Tuning an antibody Fv against a cupin domain

An arginine stood out on one strand of the target, a cupin domain-containing protein from an unclassified member of the Acidobacteriota. It placed a positive charge beside a stretch of glutamates and hydrophobic residues, where the starting antibody Fv was modelled to sit.

Target sequence: MPGVKDASHLYEVERRAYHAERPGFRITELQISPAQTVPWHCHSNIQDTFYIIEGQLRLFLREPKEEVLLGPGDTYSVAPKRPHLVTNACNRSTTFLVLQGIGEYDYVPLVPEAH

Starting Fv: VH: QVQLQQSDAELVKPGASVKISCKASGYNPTNKDMHWVKQKPEQGLEWIGYIKLSNGKTKYNEKFKGKATLTADKSSSTAYMQLNSLTSEDSAVYFCKMGTITYWGQGTTLTVSS VL: DIVMTQSQKFMSTSLGNRVSVTCKASQNLRYDLAWFQQKPGQSPKTLIYSLSDQASGVPDRFTGSGSGTDFTLTINNVQSEDLAEYFCQQALSPPYTFGGGTKLEIK

Predicted complex (target, then binder):
């Protein structure tokens, strides 16, 4: 099944704001608490580019397996179809941008590998 | 793919300092954090801290502030941990590890004796 | 600090059995739990990360599960080479604390 176009109800964040939204491109700002994550997912068509404003973000990726730690001003790009998990790596709120494009946005939820 | 090579075992006197190295290969150093872990015989594992290899920023376990100093040489992909004012309680095996969940170095045995 | 508790320090089993090593956290962890195996005289080896993902080269008989504060490493069809100490680590927030370990003996 294709992914969903609006994922705002699939995970909780402290704050979400949209800074730009045009056909095939958007800039979203997210703020997450230490307990909040963006669950394992991928995007069918777009690249995510993360930019950290405040706090620290830890990304876990598959295909290939990778782990990165991002602080203010750091960036990391996730190719289309690459599974990733977004976590807060500090004991306070983390605020970051996700630059998404070029292409049609979706959110493909992925179930954590159980066995 | 990632390989972590630690420096050789050390035998040192109480009160001295030692600097343990961990050379990383097979990875892109950007946005990677190198962690240090202490293991004493019959004891659990203790997280000492990390250093971000690209910019040298550190985070320490409060228990090890003042005891351990983490540095990195970006050009050689080598992380260092200096342990100061050594006592017998610092005798342990020290591991580096890449990230929170991934690769471990082979360990460096530190023996502090007079 | 998040306290990780492995209440059983020793476990005994027989070849081919199924064993469960447990780990309790002092607060909720989401995906931020890993399991490590350490054989005598060796450095730790990652078995499971992000709660249930197997590390490369780890036999399928090792599985991770759990939620909230209660986590389990399950070893199916125990083999002689599984003689080791197993410990968990939380990766939610510094200090990244470890469980006290569980030594698996094979009768």
């Amino acid at each position: 099944m294709p992914g969903v176009k609006d994922a705002s109800h699939l995970y909780e964040v402290e704050r979400r704001a949209y800074h730009a939204e045009r056909p095939g491109f958007r800039i979203t700002e997210l703020q997450i608490s230490p307990a909040q994550t963006v669950p394992w997912h991928c995007h069918s068509n777009i690249q995510d580019t993360f930019y950290i404003i405040e706090g620290q973000l830890r990304l876990f990726l598959r295909e290939p397996k990778e782990e990165v730690l991002l602080g203010p001003g750091d960036t990391y790009s996730v190719a289309p179809k690459r599974p990733h998990l977004v976590t807060n790596a500090c004991n306070r709120s983390t605020t970051f941008l996700v630059l998404q494009g070029i292409g049609e946005y979706d959110y493909v939820p992925l179930v954590p590998e159980a066995h | 793919q990632v390989q972590l090579q630690q420096s050789d075992a050390e035998l040192v006197k109480p009160g001295a300092s030692v600097k343990i190295s961990c050379k990383a290969s097979g990875y892109n150093p950007t946005n990677k954090d190198m962690h240090w872990v202490k293991q004493k015989p019959e004891q659990g594992l203790e997280w000492i801290g990390y250093i971000k290899l690209s910019n040298g920023k550190t985070k320490y376990n409060e228990k090890f502030k003042g005891k351990a100093t983490l540095t990195a040489d970006k050009s050689s992909s080598t992380a260092y941990m200096q342990l100061n004012s050594l006592t017998s309680e610092d005798s342990a095996v020290y591991f580096c590890k890449m990230g929170t969940i991934t690769y471990w170095g082979q360990g460096t045995t530190l023996t502090v004796s007079s | 600090d998040i306290v990780m508790t492995q209440s059983q320090k020793f476990m005994s089993t027989s070849l081919g059995n199924r064993v469960s090593v447990t780990c309790k956290a002092s607060q909720n962890l989401r995906y931020d739990l890993a399991w490590f195996q350490q054989k005598p005289g060796q450095s730790p080896k990652t078995l499971i990360y992000s709660l249930s993902d197997q590390a490369s080269g780890v036999p399928d008989r090792f599985t991770g599960s759990g939620s909230g504060t209660d986590f389990t490493l399950t070893i199916n069809n125990v083999q002689s080479e599984d003689l080791a100490e197993y410990f968990c680590q939380q990766a939610l927030s510094p200090p990244y604390t470890f469980g006290g370990g569980t030594k698996l003996e094979i009768k």

All structures were computed, and the effect of each substitution was inferred from the predicted interface, not measured. Numbering is sequential along each chain; antibody residues carry VH or VL, and the rest are the target's.

At the start, that arginine, Arg58, formed a salt bridge with VH Asp33. VH Lys32 and VH Lys52 paired with Glu66 and Asp74, while VH Asn31 made a backbone-to-backbone hydrogen bond with Leu69. The third VH loop lay against Arg58, Phe60 and Glu67, and VL reached Ala35, Trp40 and Lys65.

Round 1 tried VH Y50D, which was predicted to bind far worse. The tyrosine had rested on Leu69 and hydrogen-bonded to Gln56; with aspartate, the Fv could not be placed reliably. A short, charged side chain was probably poor cover for a leucine. The starting Fv remained the working design.

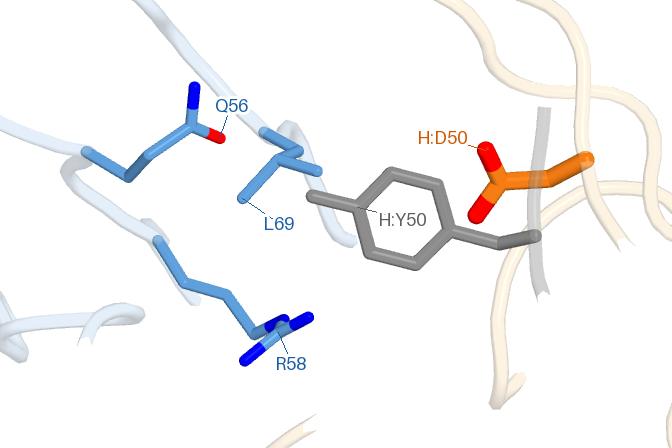
VH Y50D is shown with the old side chain in gray, the new one in orange, and target residues Gln56, Arg58 and Leu69 in blue. Here and below, any dashes link polar atoms that lie close in one sampled model; the text counts only contacts that most of the models share.

In round 2, VL D32R + VL A55D was predicted to bind better and became the working design. VL Asp32 had only grazed Phe60 and Thr87, whereas the longer arginine donated hydrogen bonds to the backbone of Pro34 and Asn88. VL Asp55 turned a marginal contact with Lys65 into a salt bridge. The Fv also shifted, and VH Tyr50 lost its bond to Gln56, suggesting that bond was dispensable. Either substitution, or both, could have produced the gain.

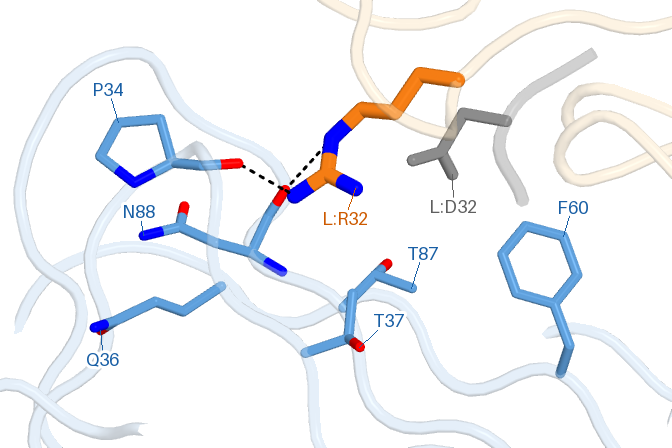
VL D32R is shown with target residues including Pro34, Phe60, Thr87 and Asn88.

VH T100L, in round 3, also gave better predicted binding and was kept. Leucine gave up threonine's side-chain hydrogen bond to Glu67 but retained the backbone bond and the packing against Arg58. Nearby, the backbone of VH Thr102 switched from Lys65 to Glu67, and VH Tyr103 engaged Lys65. The benefit may have come from how the whole loop settled.

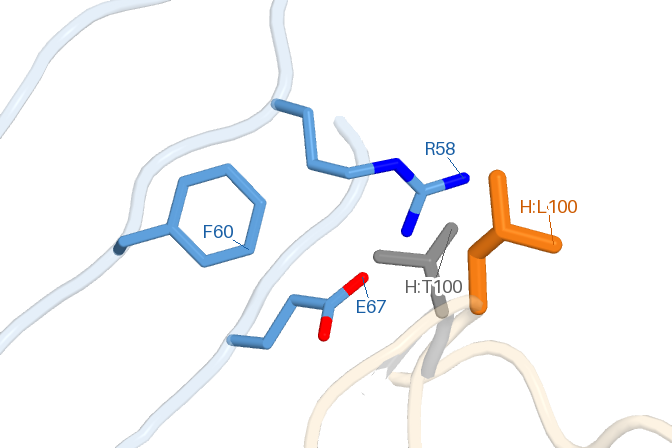
VH T100L appears beside the target's Arg58, Phe60 and Glu67.

Round 4 introduced VH G99E, and predicted binding was far worse. The glycine had sat just within reach of Arg58 and Glu67, and the variant had no dependable pose. There was probably little room for a side chain, and Glu67 may also have repelled the added charge.

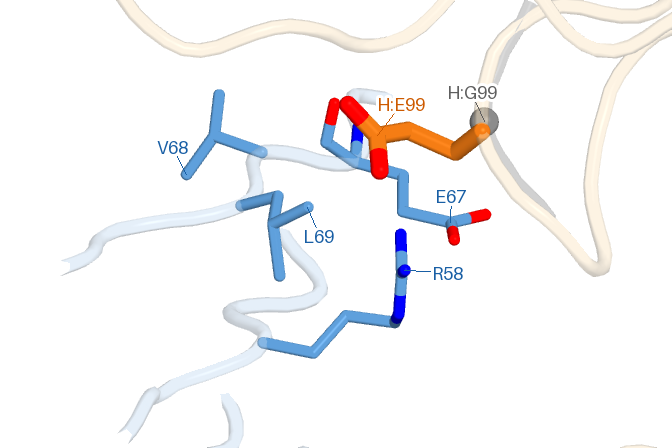
VH G99E is laid onto the earlier pose, with target residues Arg58, Glu67, Val68 and Leu69.

The pair VH N31E + VH G99L, in round 5, was likewise predicted to bind far worse. VH Asn31 had lain against Val68 and Leu70 and bonded to the backbone of Leu69 and Thr75, but no trustworthy arrangement emerged for the variant. Crowding at VH 99 would fit, although the two effects could not be separated.

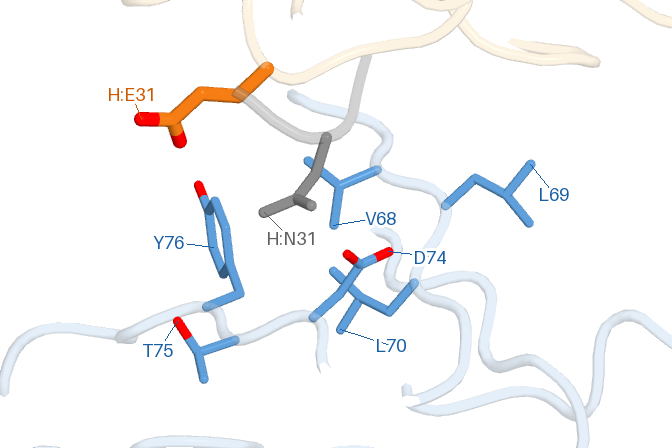
VH N31E is overlaid on the earlier pose, near the target's Val68 to Leu70 and Asp74 to Tyr76.

With VH K32R in round 6, predicted binding was about the same. Arginine preserved the salt bridge to Glu66 and the contact with Val68, so either long, positive side chain seemed to serve. The working design kept lysine.

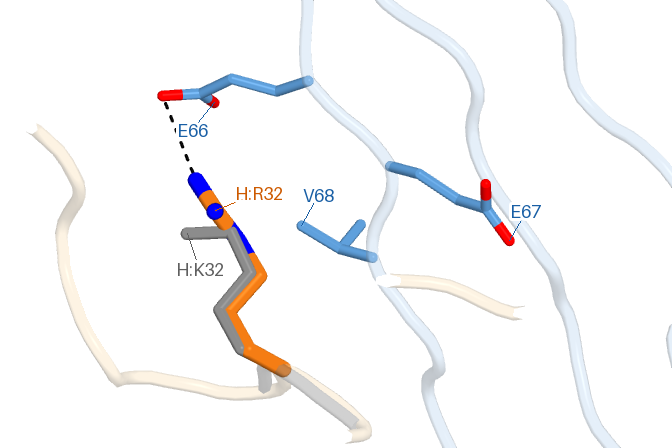
VH K32R is drawn with target residues Glu66, Glu67 and Val68.

Round 7 combined VH L100I + VL D53S and left predicted binding essentially unchanged. Isoleucine met Arg58 and Glu67 as leucine had. VL Asp53, originally paired with Arg62, by now only brushed Trp40 and Leu85; serine made a hydrogen bond to Trp40, with no net benefit for the pair. Neither was carried forward.

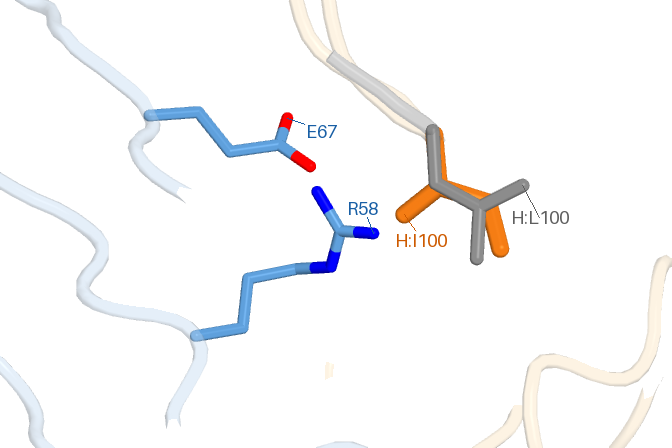
VH L100I is shown next to the target's Arg58 and Glu67.

VL Y49M, in round 8, was predicted to bind about as well as the working design and was not adopted. This framework tyrosine had touched both Trp40 and Phe60, while methionine reached only Phe60. A flexible hydrophobic side chain was apparently an adequate replacement for the ring.

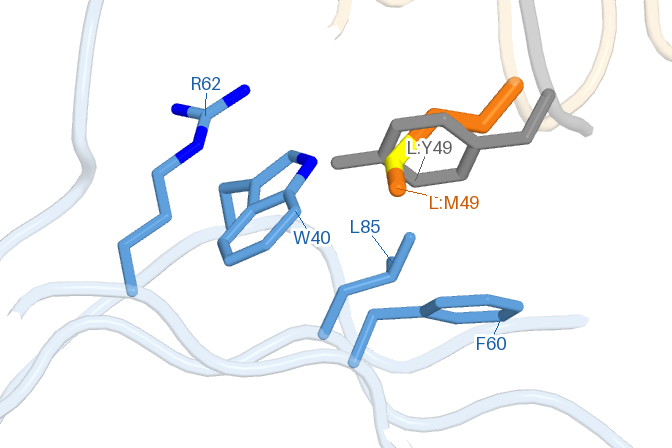
VL Y49M appears among target residues Trp40, Phe60, Arg62 and Leu85.

Round 9 tested VH G99H, which was predicted to bind far worse. Histidine made more contact than glycine, pressing on Glu67 and bonding to its backbone. However, the Fv moved, and VH Ile101 and VH Thr102 lost their own backbone bonds to Glu67. Bulk here seemed to pry the loop off the strand, at a cost the new contacts did not repay.

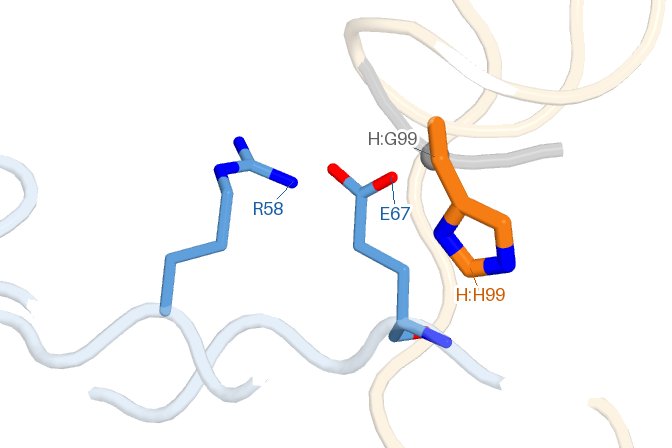
VH G99H is drawn beside the target's Arg58 and Glu67.

For VH G99S + VL R32S, in round 10, predicted binding was worse. VH Ser99 leaned on Glu67, the pose shifted, and VH Thr102 again lost its backbone bond there. VL Arg32 had been bonding to the backbone of Asn88 and Cys90 and lying on Ala89, whereas serine scarcely reached Leu85 and Thr87. Either change could have been responsible.

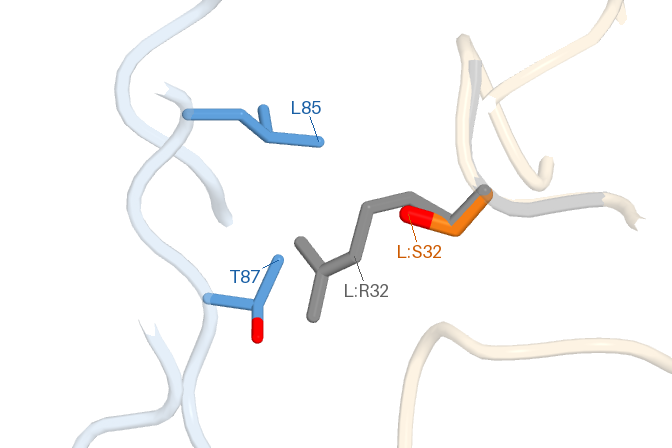
VL R32S is shown with the target's Leu85 and Thr87, the old binder laid onto the new pose.

In round 11, VL L92H was predicted to bind worse. The leucine, in the third VL loop, had rested against Asn91; histidine hardly touched it, and VL Tyr31 lost its hold on Gln36. The flat, more polar ring probably fitted this spot less well.

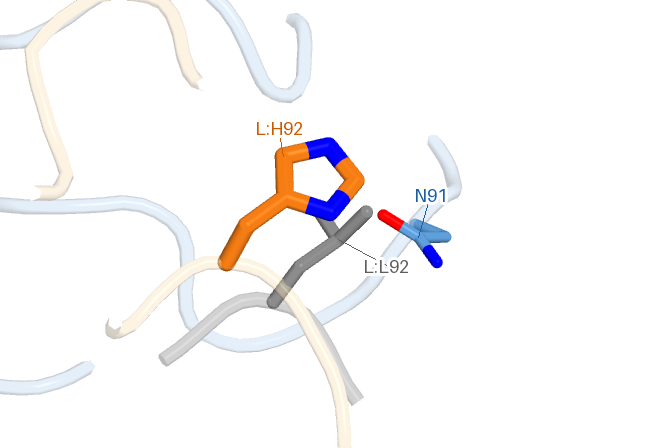
VL L92H appears with target residue Asn91.

Round 12 made VH I101M, and the prediction was for worse binding. Methionine kept both the packing on Phe60 and the backbone bond to Glu67, so the local contacts did not explain the result. Farther away, VL Tyr31 lost packing against Gln36 and Thr87, which may have contributed.

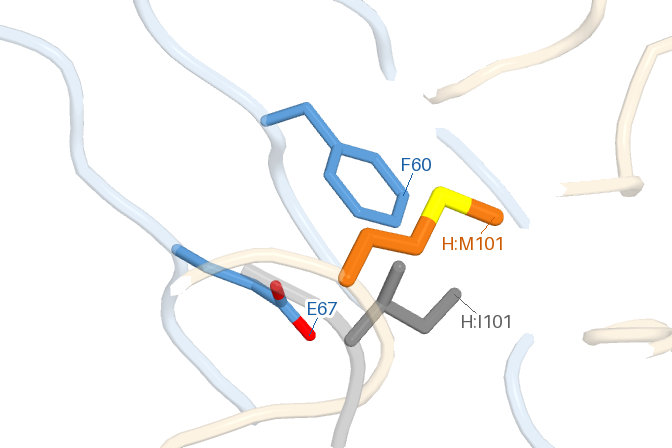
VH I101M is shown with the target's Phe60 and Glu67.

VL R30Y, in round 13, was predicted to bind better and joined the working design. Arginine at this position in the first VL loop had contacted only Ala35, while tyrosine covered Pro34 as well. Aromatic rings stack well against proline, a plausible source of the gain.

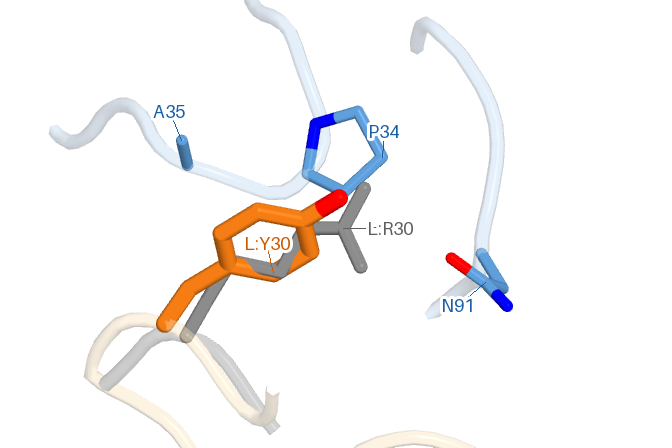
VL R30Y is drawn with target residues Pro34, Ala35 and Asn91.

Round 14 tried VL R32S alone, and it was predicted to bind worse. Arginine had bridged the backbone of Pro34, Asn88 and Cys90, while serine only skimmed Asn88. Across the interface, VH Asp33 lost its salt bridge to Arg58 and VH Asn31 its backbone bond to Leu69. The arginine thus mattered in its own right, perhaps by steadying the whole Fv, and it stayed.

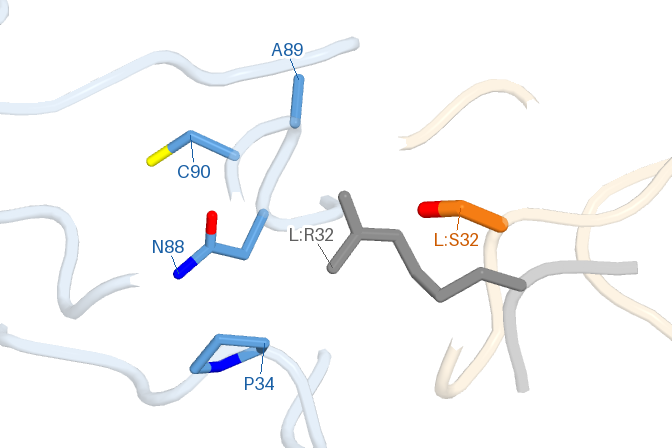
VL R32S appears beside the target's Pro34, Asn88, Ala89 and Cys90.

In round 15, VH I101V made no appreciable difference to predicted binding. Valine reproduced the contacts with Phe60 and Glu67. Set against methionine, this suggested a preference for a compact, beta-branched side chain. Isoleucine was retained.

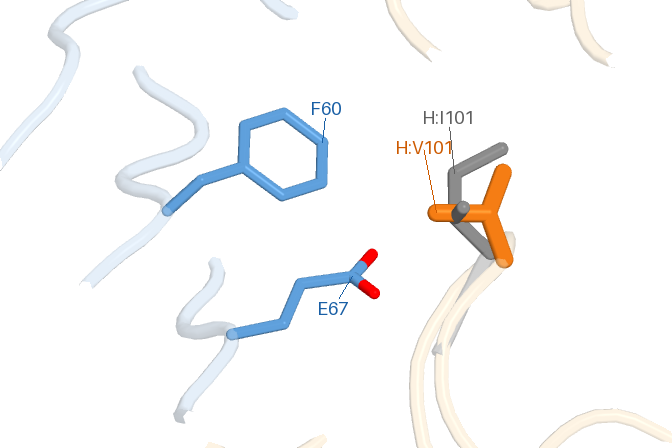
VH I101V is drawn next to target residues Phe60 and Glu67.

VH N31Y, in round 16, was predicted to bind about equally well and was not kept. Tyrosine preserved asparagine's packing and its bonds to the backbone of Leu69 and Thr75, and added contact with Asp74 and Tyr76. Covering more surface there brought no evident advantage.

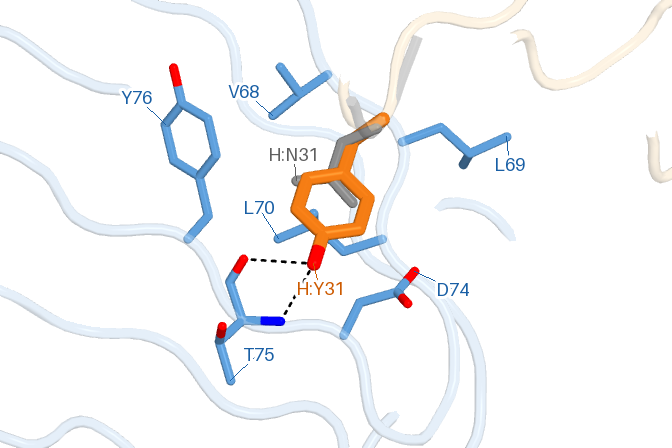
VH N31Y is shown with the target's Val68 to Leu70 and Asp74 to Tyr76.

The best design was therefore the one from round 13, carrying VH T100L + VL R30Y + VL D32R + VL A55D. It was predicted to bind far better than the starting Fv, and its interface was modelled with confidence.

Final Fv: VH: QVQLQQSDAELVKPGASVKISCKASGYNPTNKDMHWVKQKPEQGLEWIGYIKLSNGKTKYNEKFKGKATLTADKSSSTAYMQLNSLTSEDSAVYFCKMGLITYWGQGTTLTVSS VL: DIVMTQSQKFMSTSLGNRVSVTCKASQNLYYRLAWFQQKPGQSPKTLIYSLSDQDSGVPDRFTGSGSGTDFTLTINNVQSEDLAEYFCQQALSPPYTFGGGTKLEIK

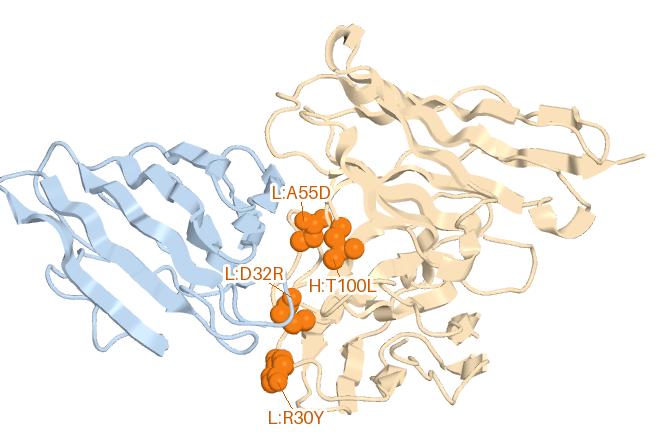
The whole final complex is shown with the target in pale blue, the Fv in pale orange, and side chains that differ from the start as orange spheres.

Overall, the predictions favored a binder lying close along the target's Lys65 to Leu70 segment, with backbone hydrogen bonds from VH 100 to 102 onto Glu67 and from VH 31 onto Leu69. That arrangement was best served by glycine at VH 99, leucine or probably isoleucine at VH 100, isoleucine or valine at VH 101 against Phe60, and tyrosine at VH 50 over Leu69. Complementary charges surrounded it: VH Asp33 for Arg58, lysine or arginine at VH 32 for Glu66, VH Lys52 for Asp74, and VL Asp55 for Lys65.

At the target's loops, the predictions favored tyrosine at VL 30 against Pro34, the long reach of arginine at VL 32 to backbone carbonyls, and leucine at VL 92 against Asn91. VH 31 and VL 49 each tolerated an alternative without gain. The changes to avoid were a bulky residue at VH 99 or aspartate at VH 50 above all, followed by serine at VL 32, histidine at VL 92 and methionine at VH 101.